# Side-chain changes in a nanobody against limonene-1,2-epoxide hydrolase

The starting design is a 126-residue nanobody modelled against bacterial limonene-1,2-epoxide hydrolase, where it sits across a helix, a neighbouring strand and loop, and the C-terminal tail. All structures and binding effects here are computed predictions, not experimental measurements.

Target sequence: MTDTKEASEKLVRDFLGSWQGRSLETICSGFADNAVYRNVPVKPIEGIAAIRAIFQAFLDAFSDAKLDILALAAEPGLVLVERIDYFTMTDGRKVVLPVTGVFEVNNGKITRFSDYFDLADFERQSGIKL

Starting nanobody: EVQLVESGGGLVQPGGSLRLSCAASGRSISRFSMAWFRQAPGQEREFVAGIDGRLGIKLYADSVRGRFTNSRDNSKNTLYLQMNSLRAEDTAVYYCAAADRDFGLYDLLGPDYDYWGQGTLVTVSS

The two are predicted to dock like this:
Amino acid sequence: MTDTKEASEKLVRDFLGSWQGRSLETICSGFADNAVYRNVPVKPIEGIAAIRAIFQAFLDAFSDAKLDILALAAEPGLVLVERIDYFTMTDGRKVVLPVTGVFEVNNGKITRFSDYFDLADFERQSGIKL
Amino acid sequence: EVQLVESGGGLVQPGGSLRLSCAASGRSISRFSMAWFRQAPGQEREFVAGIDGRLGIKLYADSVRGRFTNSRDNSKNTLYLQMNSLRAEDTAVYYCAAADRDFGLYDLLGPDYDYWGQGTLVTVSS
Repeated sequence: MTDTKEASEKLVRDFLGSWQGRSLETICSGFADNAVYRNVPVKPIEGIAAIRAIFQAFLDAFSDAKLDILALAAEPGLVLVERIDYFTMTDGRKVVLPVTGVFEVNNGKITRFSDYFDLADFERQSGIKL
Repeated sequence: EVQLVESGGGLVQPGGSLRLSCAASGRSISRFSMAWFRQAPGQEREFVAGIDGRLGIKLYADSVRGRFTNSRDNSKNTLYLQMNSLRAEDTAVYYCAAADRDFGLYDLLGPDYDYWGQGTLVTVSS
């Protein structure tokens, strides 16, 4: 099955690692068309078109992004990741944000991506309102 | 109470340009979150471009990024959508929407706006 523990983990690690490359196509390549993306402090968004718009807005706001995995647990079709996200804003400010993410994987694609983090801390450091 | 009136739609050939205007009356829109949506026949309304009132953050649908520019002129109480390199797929009724509150990126994409215009038709056809 395409959603083995190992395949699910690789898909998620590839997605998280792809942000340094700054290619929207590569970043979004692992997502299903009907995926649901949620920064949990705010409402979810549905579908790859909306996800691409939001991810592009992040790429426009950050000159650099590194998502550093601290811990990961995987099961077939499910991956949980503790990480620290490091962003450099286009004005040079640095953002350091602890995040926990939950990923569901179906048929080799991410169908749900939920990030849990301190919203006030992100908005204060980044100047971005989600 | 705010009223929004769109204008500038019309018939244009592929590759052409149009500028849509959304004139607001009743209140100043300088701090409003605003957006353009469009709806083609037989399709659901879709987000095109938005601008947050507080920070002026702009968001564009992937299908229009690089071709459309959303801008606001507070002195004329008007939101503009400059549409370049138009394609047949851009044919739709375009709607202006506004809310008197701070929107984040995610709210800009959504339908939760208080005021909507009646729409202006853009047809891209040879």

Numbering is sequential along each chain and follows no antibody scheme.

CDR3 supplies the centre of the interface. Binder Leu105 rests against target Ile54, Ala57 and Phe58, while its backbone hydrogen-bonds to that of Lys129 and Leu130 in the tail. Binder Tyr106 extends this pairing and reaches target Tyr37, Asn39, Val42, Ile45 and Ile54. Binder Leu59 and Leu109 lean on the helix. Salt bridges join binder Asp62, Arg65 and Asp107 to target Arg52, Asp60 and Lys43, respectively.

Each step makes one mutation in the parent, the best design up to that point.

## Step 1: L105Q

L105Q in CDR3 is predicted to weaken binding severely. Leucine lies against the nonpolar target residues Ile54, Ala57 and Phe58, whereas the glutamine variant cannot be placed reliably. A likely reason is the cost of burying a polar amide without hydrogen-bond partners. The parent keeps Leu105.

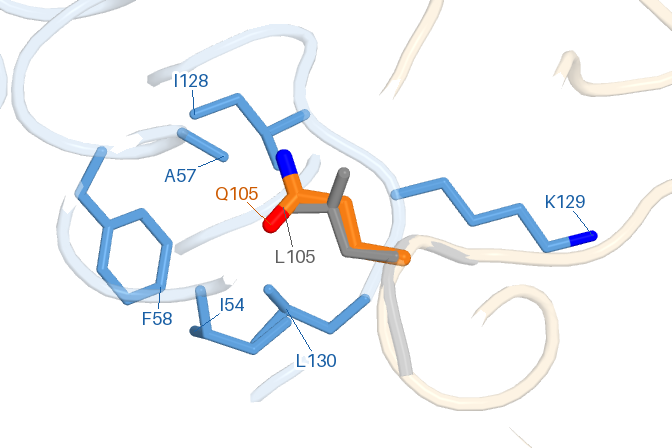
L105Q, with the old side chain in gray, the new one in orange, and target Ile54, Ala57, Phe58, Ile128, Lys129 and Leu130 in blue. Here and below, any dashes link polar atoms that lie close in one sampled model; a bond that most other predictions lack is treated as absent in the text.

## Step 2: D102Y

Predicted affinity is lower with D102Y. Binder Asp102 in CDR3 makes a backbone hydrogen bond to target Lys129. Tyrosine bonds to that lysine's backbone and also packs against the residue, while binder Tyr106 gains packing with target Leu130. These added contacts do not explain the decline, and the mutation is dropped.

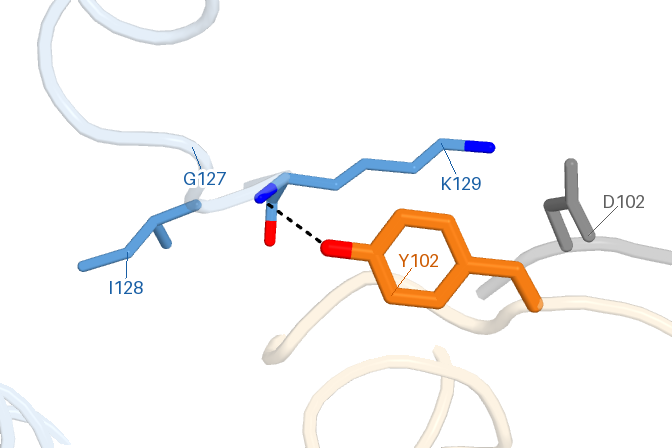
D102Y beside target Gly127, Ile128 and Lys129.

## Step 3: I57V

I57V in CDR2 is predicted to be neutral. Neither side chain holds a steady contact with the target, which may be why removing a methyl group matters little. Binder Leu105 and Tyr106 pick up some packing without net benefit, so the parent stands.

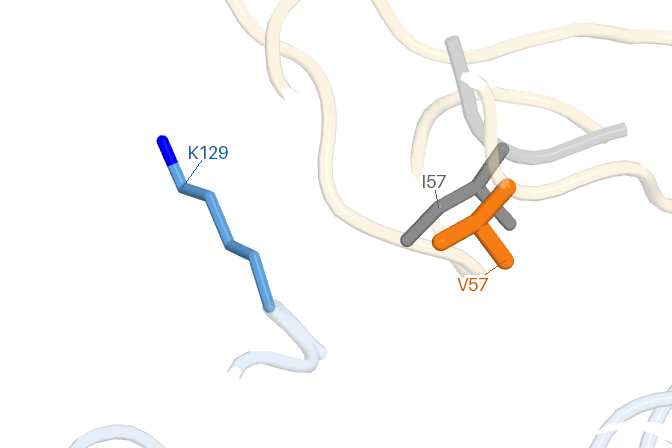
I57V shown with target Lys129.

## Step 4: Y106F

Y106F is predicted to strengthen binding. Removing the hydroxyl gives up hydrogen bonds to target Tyr37 and Asn39. The ring still meets Val42, Ile45 and Ile54, now packs against Tyr37 and Leu130 instead of Asn39, and the backbone bond to Leu130 survives. In this largely nonpolar pocket, the hydroxyl's bonds may not repay the cost of stripping away its water. Y106F is carried forward.

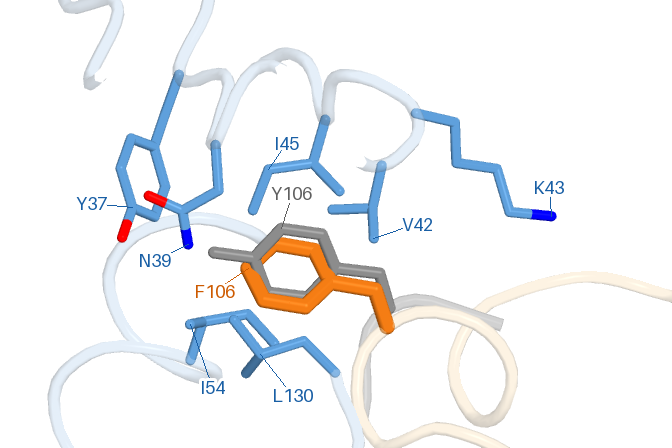
Y106F among target Tyr37, Asn39, Val42, Lys43, Ile45, Ile54 and Leu130.

## Step 5: G104P

On the Y106F parent, G104P is predicted to be deleterious. Glycine only grazes target Lys129 and Leu130; proline packs against both, and binder Phe106 gains target Phe58. However, binder Leu105 loses its backbone hydrogen bond to Leu130. Proline restricts backbone angles and may disturb the pairing with the tail. Gly104 stays.

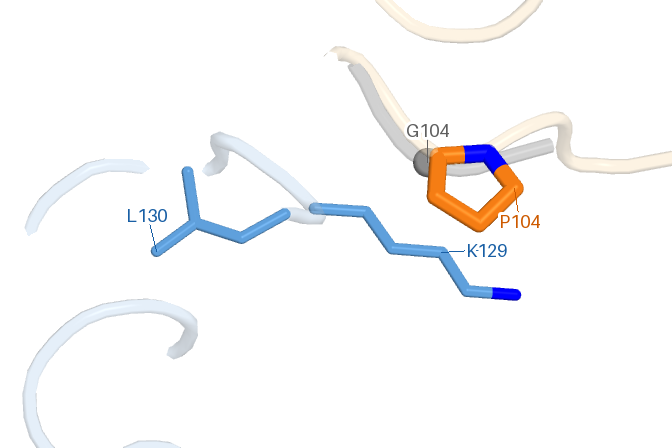
G104P next to target Lys129 and Leu130.

## Step 6: R101I

Predicted affinity is higher with R101I in CDR3. Arginine has no stable target contact, and isoleucine only brushes target Lys129, so the benefit is probably indirect. Binder Arg54 gains packing with Lys129 and binder Leu105 with Leu130, although binder Asp102 loses its hydrogen bond. Binder Leu59 shifts from target Ala53 and Ile54 to Ala57. The loops may settle differently, or removing a positive charge near the lysine may help. The parent becomes R101I/Y106F.

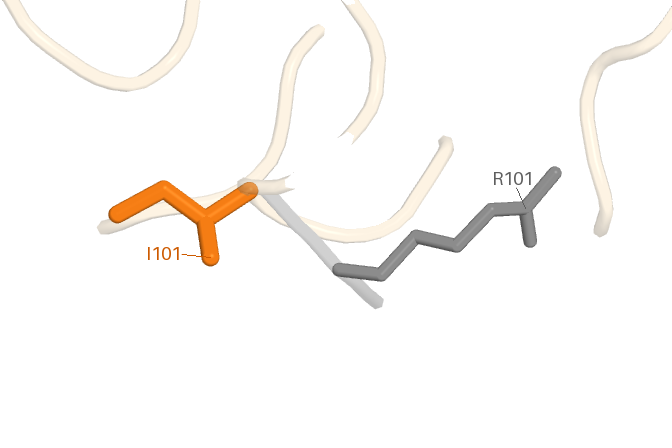
R101I, with no target residue near enough to be drawn.

## Step 7: I57V

On the R101I/Y106F parent, I57V is predicted to weaken binding. Here binder Ile57 reaches target Ala57 and Ile128, and the shorter valine holds neither. Among other shifts, binder Leu55 loses target Ile128 and binder Leu105 exchanges target Phe58 for Ile54. The contrast with step 3 suggests that length matters once this position joins the interface. Valine is not adopted.

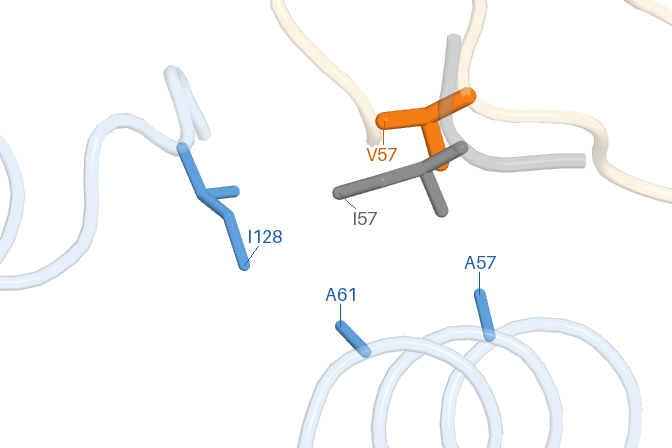
I57V with target Ala57, Ala61 and Ile128.

## Step 8: G104P

With R101I present, G104P is predicted to be neutral. Proline again packs against target Lys129 and Leu130, and binder Leu105 again loses its backbone bond to Leu130, along with its packing on that residue and Phe58. Gains and losses may cancel, but the contacts do not explain why the balance differs from step 5. The parent is unchanged.

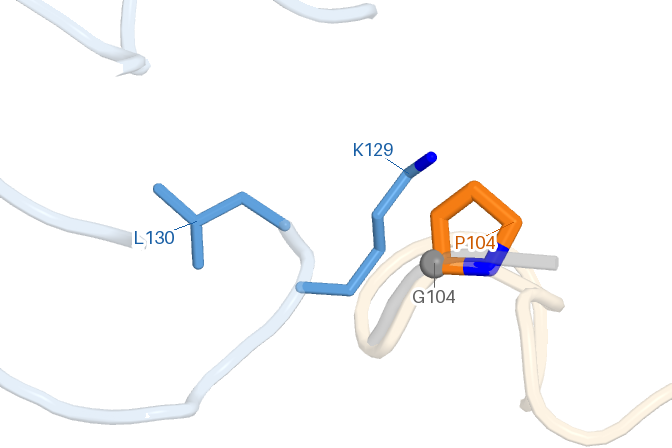
G104P alongside target Lys129 and Leu130.

## Step 9: L59F

L59F in CDR2 is predicted to be deleterious. Phenylalanine keeps leucine's contact with target Ala57 and adds Ile54. Binder Leu109 gains target Ala53, but binder Phe106 loses target Phe58. The bulkier ring may unsettle CDR3 packing on the same helix, and Leu59 is retained.

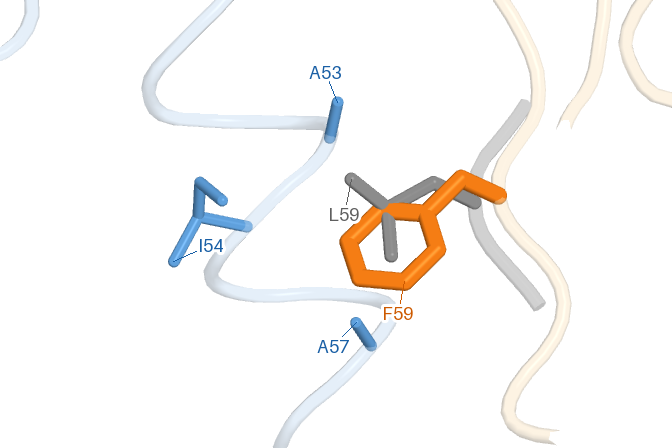
L59F against target Ala53, Ile54 and Ala57.

## Step 10: L55T

L55T in CDR2 leaves predicted affinity about the same. Leucine touches target Gly127 and Ile128, while the smaller, more polar threonine keeps only Ile128. The Gly127 contact seems to contribute little. The parent keeps Leu55.

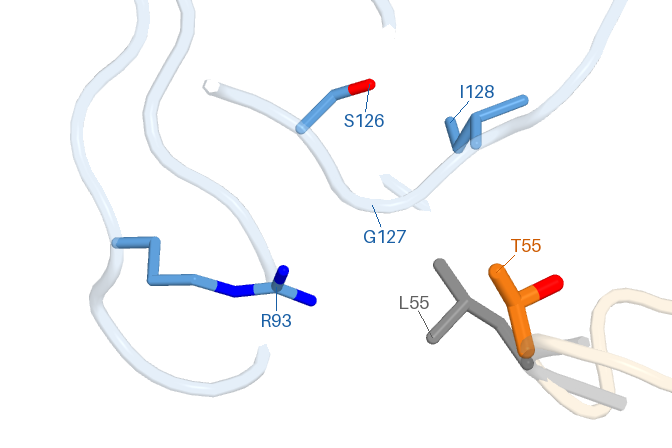
L55T near target Arg93, Ser126, Gly127 and Ile128.

## Step 11: L105E

Predicted affinity is far lower with L105E. The parent's leucine packs against target Phe58 and Leu130 and pairs with the tail's backbone; with glutamate, no dependable binding arrangement emerges. Burying a charge is costly, but uncharged glutamine also fares very badly, so the shared cause is probably the loss of a hydrophobic anchor. Leu105 stays.

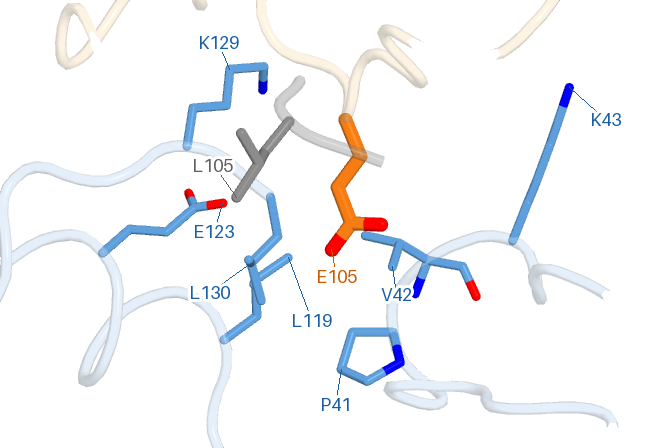
L105E laid onto the parent's pose, with target Pro41, Val42, Lys43, Leu119, Glu123, Lys129 and Leu130.

## Step 12: D102K

D102K is predicted to be neutral. Both aspartate and lysine make only glancing contact with target Lys129. Tolerance of a charge reversal argues against an important electrostatic pairing here. The mutation is not carried forward.

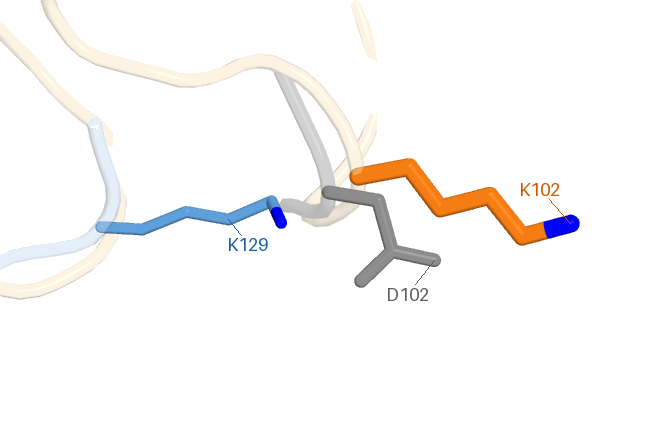
D102K beside target Lys129.

## Step 13: R54D

R54D in CDR2 is predicted to weaken binding. Arginine packs against target Lys129, whereas aspartate finds no lasting contact despite its complementary charge. Binder Asp102 regains its hydrogen bond, but binder Phe106 and Leu109 lose target Phe58 and Ala50, respectively. Arginine's reach may matter more than its charge, and it remains in the parent.

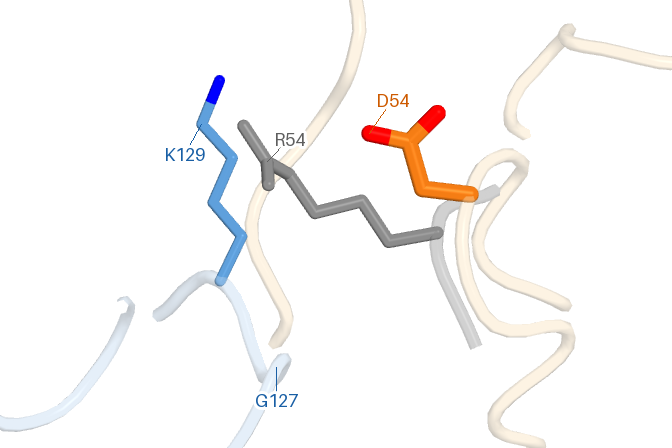
R54D with target Gly127 and Lys129.

## Step 14: L55I

Predicted affinity is essentially unchanged by L55I. Isoleucine preserves the contacts with target Gly127 and Ile128, while binder Leu59 moves from target Ala57 to Ala53 and Ile54. Together with L55T, this suggests a permissive position. Leu55 is kept.

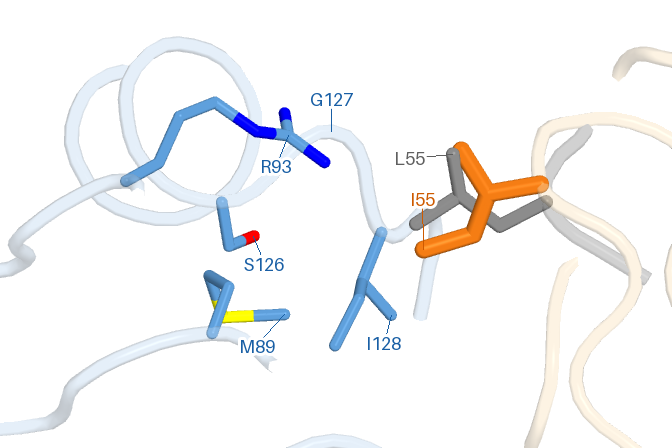
L55I near target Met89, Arg93, Ser126, Gly127 and Ile128.

## Step 15: I57L

I57L is predicted to be beneficial. Leucine keeps target Ile128 and trades Ala57 for Ala61, one helical turn along. Binder Leu59, Asp62 and Leu105 also gain target Ala53, Ala49 and Ala57, respectively. Leucine branches farther from the backbone than isoleucine and may span the gap between helix and tail better, consistent with valine falling short in step 7. I57L is carried forward.

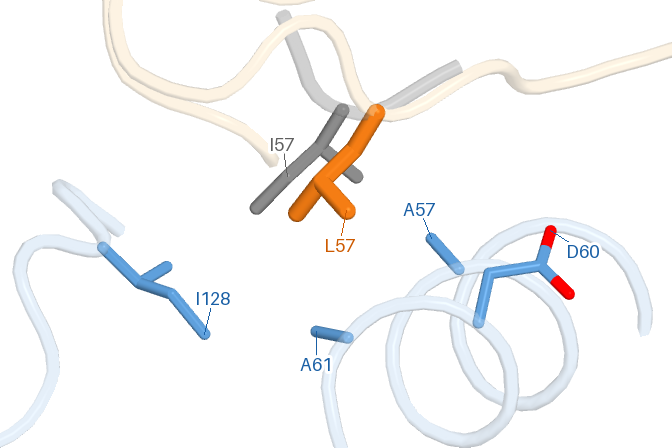
I57L among target Ala57, Asp60, Ala61 and Ile128.

## The resulting design: I57L/R101I/Y106F

The best design overall is I57L/R101I/Y106F. Its interface is modelled with confidence, and its predicted affinity is much higher than that of the starting nanobody.

Final sequence: EVQLVESGGGLVQPGGSLRLSCAASGRSISRFSMAWFRQAPGQEREFVAGIDGRLGLKLYADSVRGRFTNSRDNSKNTLYLQMNSLRAEDTAVYYCAAADIDFGLFDLLGPDYDYWGQGTLVTVSS

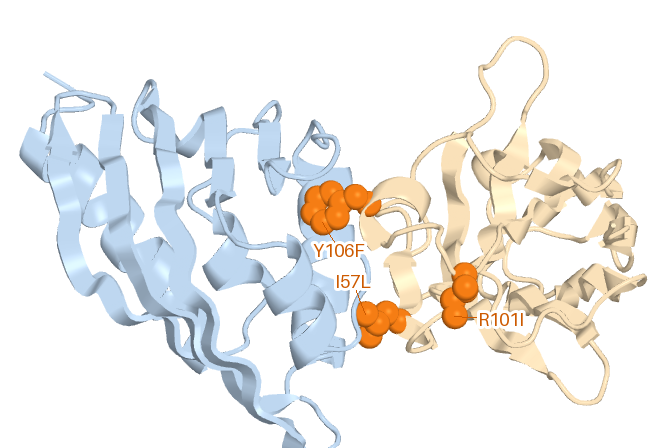
The whole final complex, with the target in pale blue, the binder in pale orange and the I57L/R101I/Y106F side chains as orange spheres.

## What this target wants from a binder

The predictions favor a hydrophobic CDR3 core whose backbone pairs with the target's tail. Binder position 105 favors leucine against target Ala57 and Phe58. Position 106 favors phenylalanine over tyrosine in the pocket of target Tyr37, Val42, Ile45, Ile54 and Leu130.

Around this core, the favored binder has Leu57 bridging helix and tail, Leu59 on the helix, and the long Arg54 against target Lys129. Isoleucine is preferred to arginine at 101, probably for indirect reasons. Position 55 tolerates threonine or isoleucine, and 102 tolerates lysine. The final model also has binder Leu109 on the helix and salt bridges from binder Asp62 to target Arg52 and from binder Asp107 and Asp112 to target Lys43, though no step tests their value.

Above all, the predictions argue against polar or charged replacements for binder Leu105. They also disfavor aspartate at 54, valine at 57 once that position is engaged, and the aromatic residues tried at 59 and 102. Proline at 104 costs a backbone hydrogen bond and is neutral at best. Added contacts alone do not ensure higher predicted affinity, and a mutation's effect can change with the parent that carries it.